Designing a minibinder against HicB from Smithella

The starting design was a 70-residue minibinder modelled against HicB from an unclassified Smithella, with a helix lying across the target's strands and a strand of its own pairing with one of them.

Target sequence, possibly a single domain of the protein: MKKDMMEYKGYFGSAHYSDDDQVFFGKLEYISDLVSYEGVDVKSLQKAFKESVDDYLTACEKTGKDPEKPFKGTFNIRIDPDLHKKLVETATDQGITLNAYIKDVLRQAVISDHV

Starting binder sequence: MDFSLFLSKDNYVHLFFGGKLYRFRKEDVEEGIKEIFRKYYPDEDERDYRKAERRFLRRFLRILEMLKNR

Predicted structure:
Amino acid sequence: MKKDMMEYKGYFGSAHYSDDDQVFFGKLEYISDLVSYEGVDVKSLQKAFKESVDDYLTACEKTGKDPEKPFKGTFNIRIDPDLHKKLVETATDQGITLNAYIKDVLRQAVISDHV
Amino acid sequence: MDFSLFLSKDNYVHLFFGGKLYRFRKEDVEEGIKEIFRKYYPDEDERDYRKAERRFLRRFLRILEMLKNR
């Protein structure tokens, strides 16, 4: 199910309501850097989101930081040592890298052909 | 309305507020935000000051809590 998120310059922004603060608020999603914004209505929230993306990019430029992008195709998982060994052995038996084998398995898992 | 941005890398946190970029060490973030508040809300009444300070900080509490979990 798709999430309803704002999108600007390749970044995604969430929207939530805070009764305590009497504002709508959100953050940039799918990156580890924390970027937050708020607004009192839909238009001001959307404006704040876009400004937060521009400010983030400006801050990265001024500090020499490479800005994070969502969905770079790299992530970390923790698995059991026994599973790790089996994955290495299986990839070796097929004559491909561990990374290539895992990519194939994950592709099959998310693009499954059910009837 | 003001917008705030926090980046937590290399021991520094960056905040855009009031059209300015502020830079704090992670351990100084809360105190730094309080100092920004003093600039925008001068202390003329000590009791009202503390109430206004808590309200101002609430804007950043979600962000401050997330920084503690990193």

The binder's first strand made a backbone hydrogen bond from Phe6 to target Leu34, and Phe16 on its second strand rested against the target's helical Asp55 and Thr58. From the binder's second helix, Arg58 and Arg62 formed salt bridges with target Asp21, and Arg59 with target Glu38, while Ile63, Met66 and Leu67 gathered around target Leu34. All structures and outcomes here were computed, not measured, so every statement about binding is a prediction.

The first step combined Ser8Asp, Arg59Leu and Arg70Gln. On the binder's first strand, Ser8 had no lasting contact; Arg59 paired with target Glu38, and the terminal Arg70 hydrogen-bonded to the backbone of target Ser32. Engineered into the starting design, the mutations tightened predicted binding and were carried forward. Asp8 grazed target Asp33 and Lys65, Leu59 lay against Glu38, and Gln70 moved to Leu34. The backbone bond to target Leu34 passed from binder Phe6 to Leu7, Lys9 gained one to target Asp33, and Arg58 lost its bridge to target Asp21. The shifted strand pairing may have helped, but no single mutation could be credited.

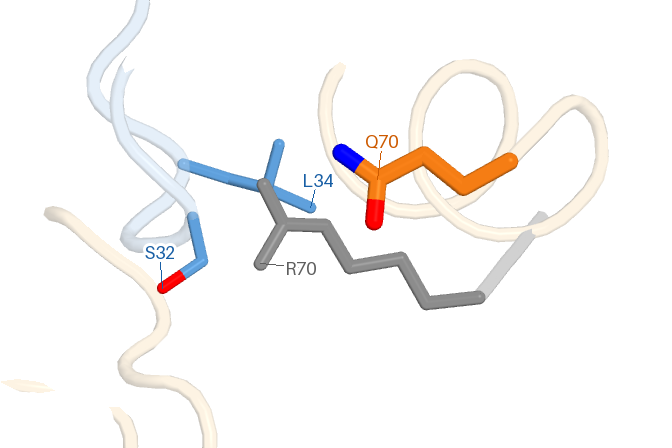
Arg70Gln near target Ser32 and Leu34, with the old binder laid onto the new pose; in close-ups the old side chain is gray, the new one orange and target residues blue. In every panel, a dashed line is a polar contact in that particular model; only those that persist from model to model count as bonds in the text.

Next came Leu7Lys and Leu59Gln. Binder Leu7 held target Leu34 through both backbone and side chain, and Leu59 touched target Glu38. With these swapped in, the binder was predicted to be far weaker than the best design so far, and no reliable complex emerged. Both mutations made a nonpolar contact polar, and a charge beside target Leu34 may have been especially costly.

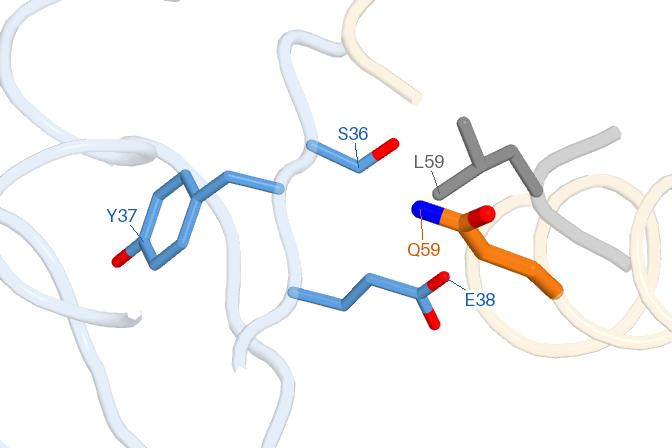
Leu59Gln beside target Ser36, Tyr37 and Glu38.

The third step was Arg55Lys, in the binder's second helix, where the arginine formed a salt bridge with target Glu38. For predicted binding, the mutation was beneficial, and it was kept. Lys55 touched Glu38 without the bridge, and binder Met66 shifted from target Phe25 and Ser36 to Leu34. A smaller cation may have let the helix settle better, though the contacts gave no clear explanation.

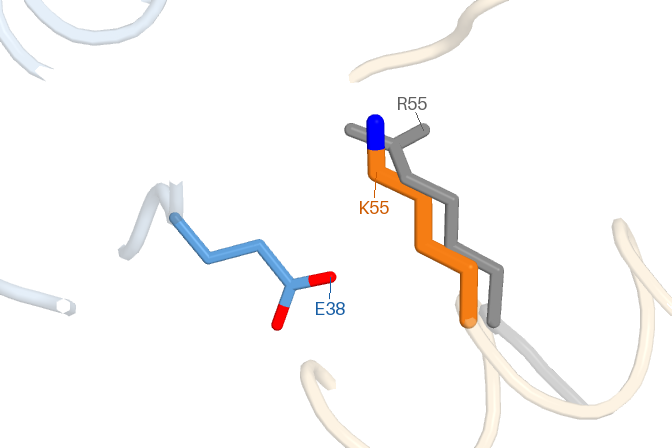
Arg55Lys beside target Glu38.

Arg62Thr changed a residue of the same helix that now bridged target Asp21 and Glu38 and leaned on Phe25. Predicted binding worsened sharply, and the binder could not be placed with confidence. Threonine has neither the charge nor the reach of arginine, which probably left both carboxylates without this partner.

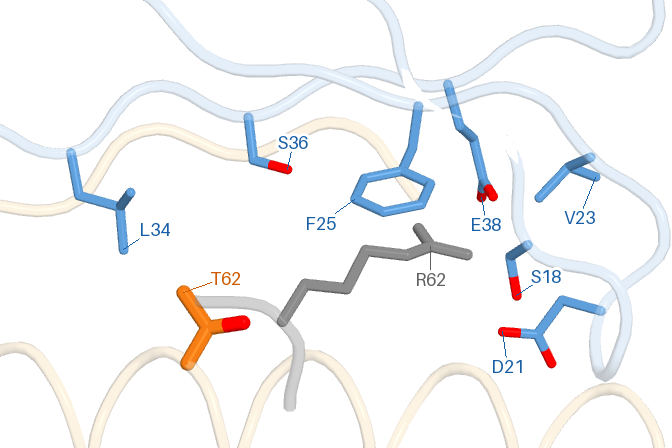
Arg62Thr among target residues including Asp21, Phe25 and Glu38.

One turn back, Arg58Met replaced a binder arginine that touched target Asp21 and was by then salt-bridged to Glu38. Built into the best design so far, it greatly loosened predicted binding, leaving no trustworthy pose. Methionine is long and flexible but neutral, so length alone seemed insufficient at this acidic patch.

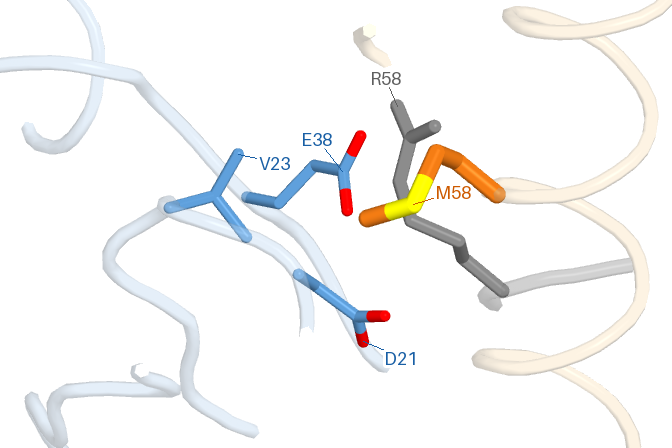
Arg58Met near target Asp21, Val23 and Glu38, with the variant laid onto the earlier pose.

The sixth step, Asp8Asn, altered the binder strand residue that lay against target Lys65. With asparagine there, the design came out a much weaker binder in the prediction, with no dependable docking. The two side chains are nearly the same shape, which suggested that the negative charge near Lys65 mattered, although the starting design had docked with a neutral serine here.

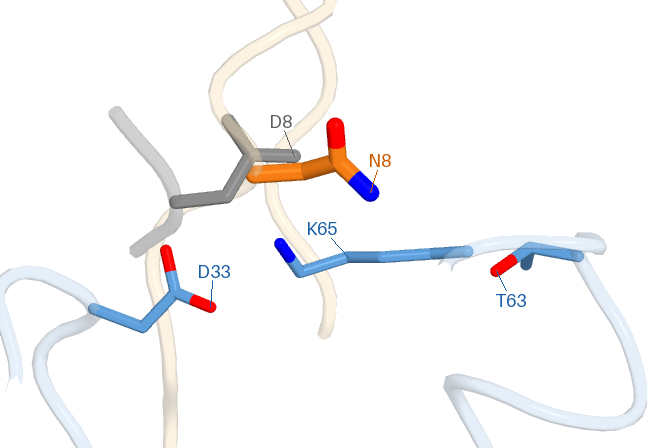
Asp8Asn near target Asp33, Thr63 and Lys65.

Phe6Val and His14Tyr were then tried together. Binder Phe6 sat against target Val35, Tyr56 and Ala59, while His14, on the second strand, only brushed target Thr63. The pair was harmful to predicted binding and was dropped. Val6 kept Val35 and Tyr56 but lost Ala59; Tyr14 reached Ala59 and Thr63, and binder Leu21 picked up target Lys62. Valine may have underfilled the space between the target's strand and helix, though the effects of the two mutations were not separated.

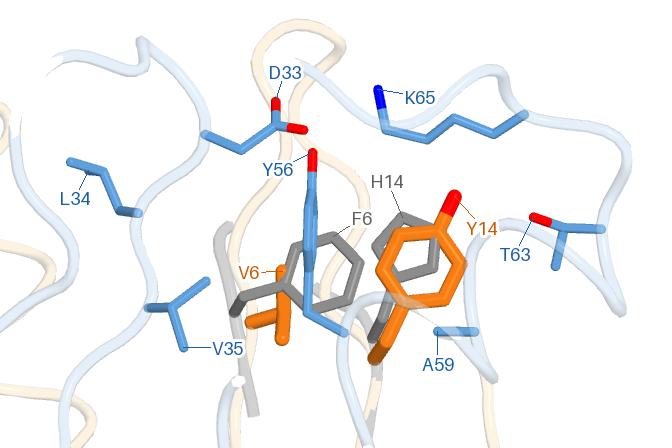
Phe6Val and His14Tyr with target residues including Val35, Tyr56, Ala59 and Thr63.

Leu21Val shortened a residue on the binder's third strand that touched target Ala59. Predicted binding improved, and the valine stayed. It met Lys62 and Thr63 on the target helix as well as Ala59. Binder Phe16 also gained target Lys62, while Phe6 traded Ala59 for Lys65. Valine suits strands, and its compactness perhaps let the binder's sheet sit closer to the helix.

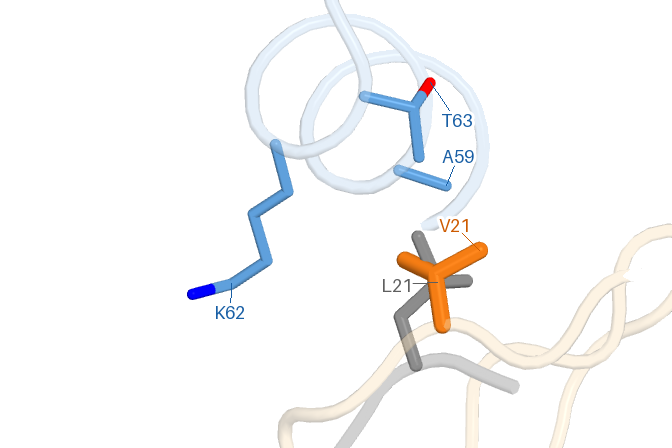
Leu21Val facing target Ala59, Lys62 and Thr63.

The ninth step joined Phe6Trp, Leu59Ser and Arg62Phe. Binder Phe6 contacted target Val35, Tyr56 and Lys65, Leu59 covered target Ser36, Tyr37 and Glu38, and Arg62 held its salt bridges beside target Phe25. Introduced together, they severely loosened predicted binding, and no convincing complex formed. Losing Arg62 could have sufficed, as with threonine, but a crowding tryptophan or an undersized serine may have contributed.

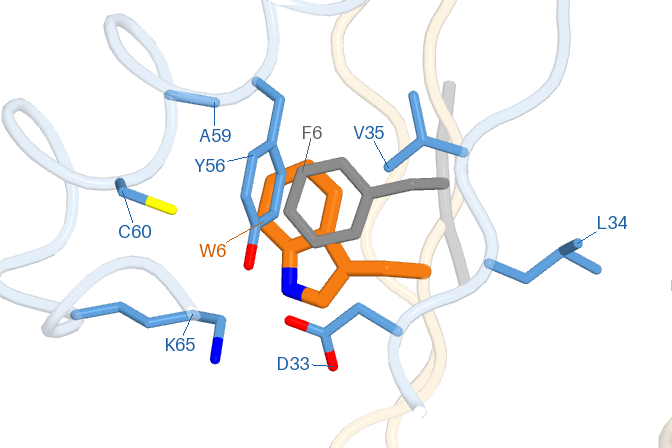
Phe6Trp among target residues including Val35, Tyr56, Ala59 and Lys65.

Phe6Asp, Leu7Asp and Ile63Thr followed. Binder Phe6 lay by target Val35 and Tyr56, Leu7 paired with target Leu34, and Ile63 touched Leu34 and Ser36 from the helix. The resulting binder was predicted to be far weaker, and its position was uncertain. Burying carboxylates against nonpolar groups, close to target Asp33, is likely to be expensive, although the blame could not be divided.

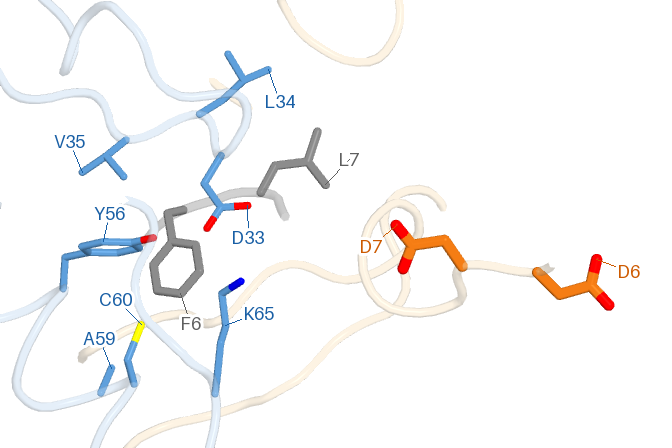
Phe6Asp and Leu7Asp near target Asp33, Leu34, Val35 and Tyr56, with the variant laid onto the earlier pose.

Arg58Glu and Arg62Lys changed both binder arginines that engaged target Asp21 and Glu38. For predicted binding the combination was very harmful, and it yielded no reliable pose. Glutamate would have brought a negative charge to an acidic surface, so the step could not show whether lysine alone would serve at position 62.

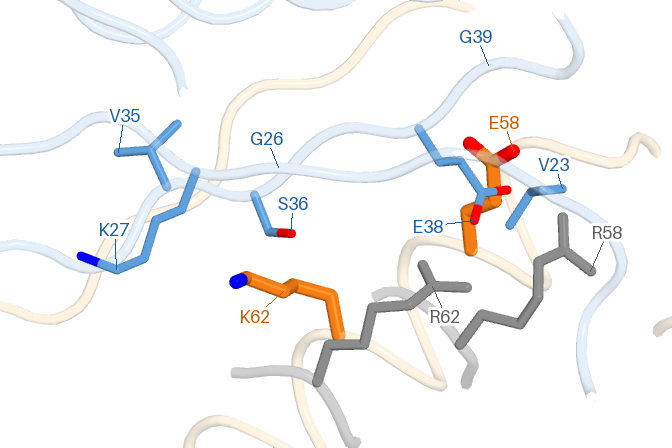
Arg58Glu and Arg62Lys near target Val23, Lys27, Ser36 and Glu38, with the variant laid onto the earlier pose.

The twelfth step made Lys9Leu, Lys55Glu and Leu67Met. The binder's loop residue Lys9 had a backbone hydrogen bond to target Asp33 but lay near the like-charged Lys65; Lys55 touched target Glu38, and Leu67 target Leu34. Predicted binding worsened greatly. Leu9 rested on target Ser32 without the hydrogen bond, Glu55 had no persistent contact, and Met67 still met Leu34. Repulsion from Glu38 and the lost backbone bond were both plausible causes.

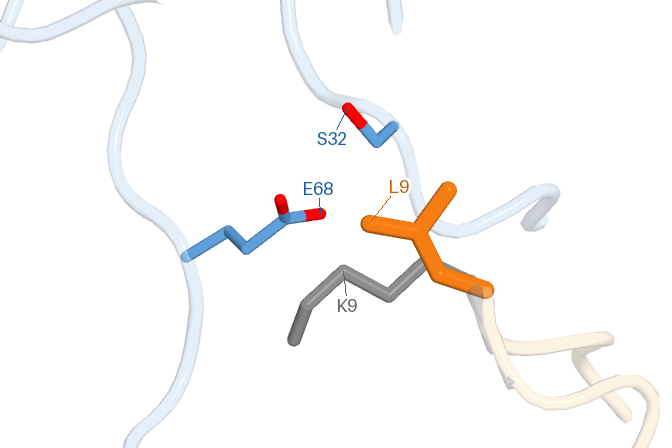
Lys9Leu with target Ser32 and Glu68.

Leu7Met and Phe16Val came next. Binder Leu7 was paired with target Leu34, and Phe16 spread over target Asp55, Thr58 and Lys62. Engineered into the best design so far, they tightened predicted binding, and both were carried forward. Met7 kept leucine's contacts, while Val16 touched only Asp55. Binder Gly19 gained a backbone hydrogen bond to target Lys62, Gln70 bonded to the backbone of target Ser32, Phe6 returned from target Lys65 to Ala59, and Val21 let go of target Thr63. Removing the ring may have allowed a closer approach, but neither mutation was tested alone.

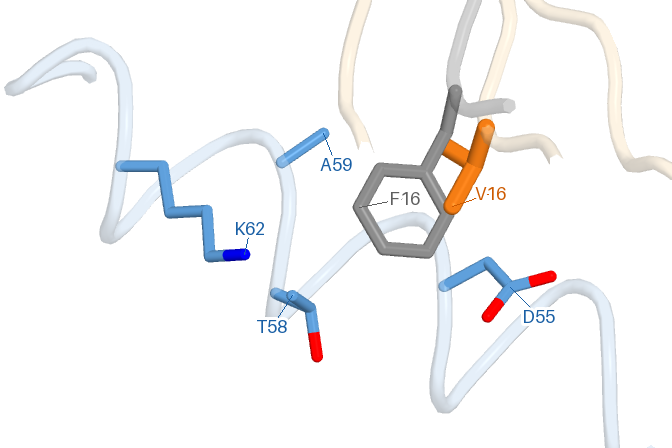
Phe16Val facing target Asp55, Thr58, Ala59 and Lys62.

Asp2Ser changed a residue near the binder's amino terminus that sat close to the like-charged target Glu51. With serine swapped in, the binder was predicted to be much weaker and could not be docked confidently. Relieving a repulsion would ordinarily help, so the contacts did not account for this result.

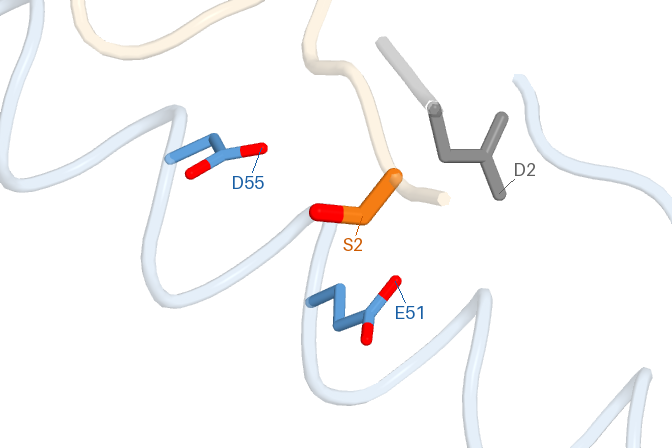
Asp2Ser near target Glu51 and Asp55, with the variant laid onto the earlier pose.

Gly32Lys fell in the binder's first helix, where the glycine made no regular contact with the target. For predicted binding it was essentially inconsequential, and it was not kept. The lysine found no partner either, presumably because this position lay away from the interface.

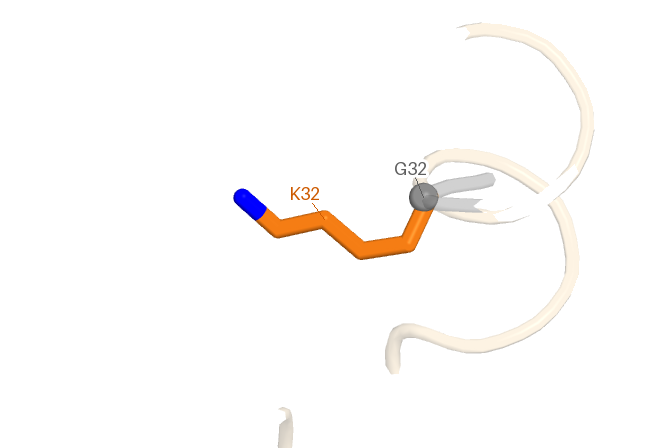
Gly32Lys, with no target residue close enough to be drawn.

The sixteenth step paired Met7Lys with His14Leu. Binder Met7 held target Leu34, and His14 skimmed target Thr63. Predicted binding fell steeply, with no credible placement. This echoed the earlier lysine and aspartate at position 7 and suggested that charge was unwelcome there, though each had come with other mutations.

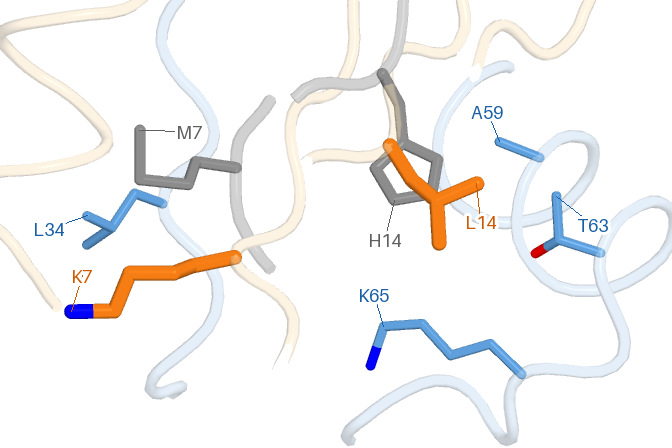
Met7Lys and His14Leu near target Leu34, Ala59, Thr63 and Lys65, with the variant laid onto the earlier pose.

His14Phe changed that lightly touching binder histidine by itself. Placed in the best design so far, it roughly preserved predicted binding and was not adopted. Phe14 made fuller contact with target Thr63, while binder Ile63 lost target Ser36. Since a larger ring was tolerated here, Phe6Val seemed the likelier cause of the earlier decline seen alongside His14Tyr.

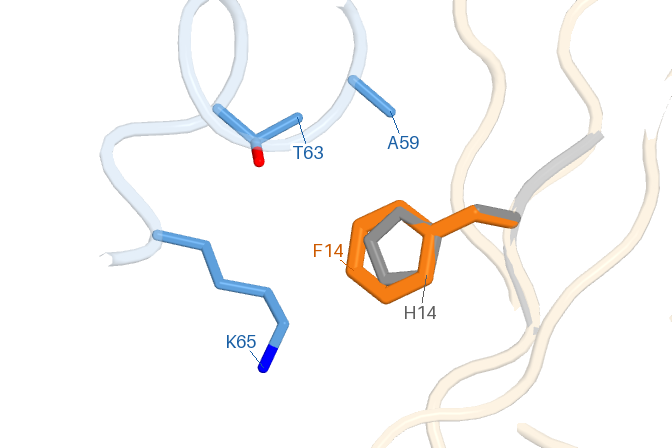
His14Phe near target Ala59, Thr63 and Lys65.

Arg58Tyr replaced the binder arginine that lay against target Asp21 and bridged to Glu38. With tyrosine in place, the design was a far weaker binder in the prediction and had no well-defined pose. Tyrosine can donate a hydrogen bond but carries no positive charge; taken with methionine and glutamate, it pointed to a need for a cation here.

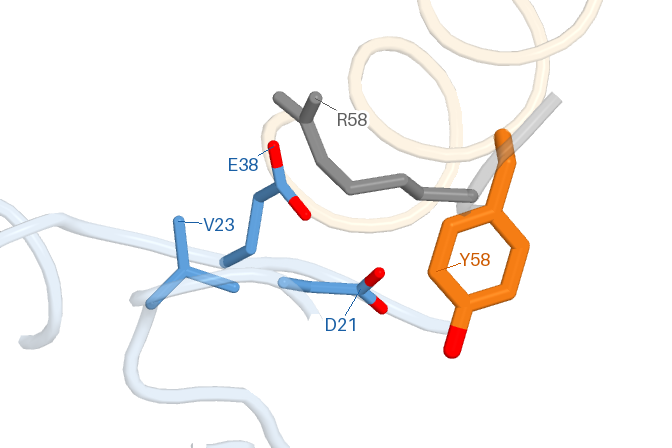
Arg58Tyr near target Asp21, Val23 and Glu38, with the variant laid onto the earlier pose.

The best design overall came from the thirteenth step and carried Leu7Met, Ser8Asp, Phe16Val, Leu21Val, Arg55Lys, Arg59Leu and Arg70Gln. It was predicted to bind far better than the start, through a confidently modelled interface.

Final binder sequence: MDFSLFMDKDNYVHLVFGGKVYRFRKEDVEEGIKEIFRKYYPDEDERDYRKAERKFLRLFLRILEMLKNQ

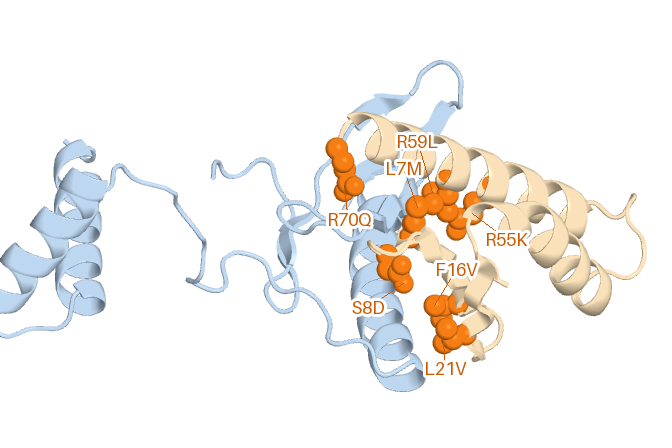
The final complex, with the target pale blue, the binder pale orange and the side chains that differ from the start as orange spheres.

The predictions favored a binder that met the target's acidic Asp21 and Glu38 with arginines at positions 58 and 62, supported by lysine at 55 and a leucine at 59 lying across target Ser36 to Glu38. They also favored a nonpolar enclosure for target Leu34, built from binder Ile63, Met66, Leu67 and a methionine or leucine at 7, with backbone hydrogen bonds from binder positions 7 and 9 to target Leu34 and Asp33. Toward the target helix, the preferred binder had Phe6 against target Val35, Tyr56 and Ala59, Asp8 near target Lys65, and compact valines at 16 and 21, the evidence being firmer for 21. Binder position 32 tolerated lysine and position 14 phenylalanine, without gain.

The predictions argued most clearly against neutral residues at binder positions 58, 62 and, in this background, 8, and against replacing Asp2 with serine, for reasons that remained unclear. From combined mutations only, they also disfavored acidic side chains facing target Glu38, charge at binder position 7, polar residues in place of Leu59 or Ile63, and changes to the size or polarity of Phe6.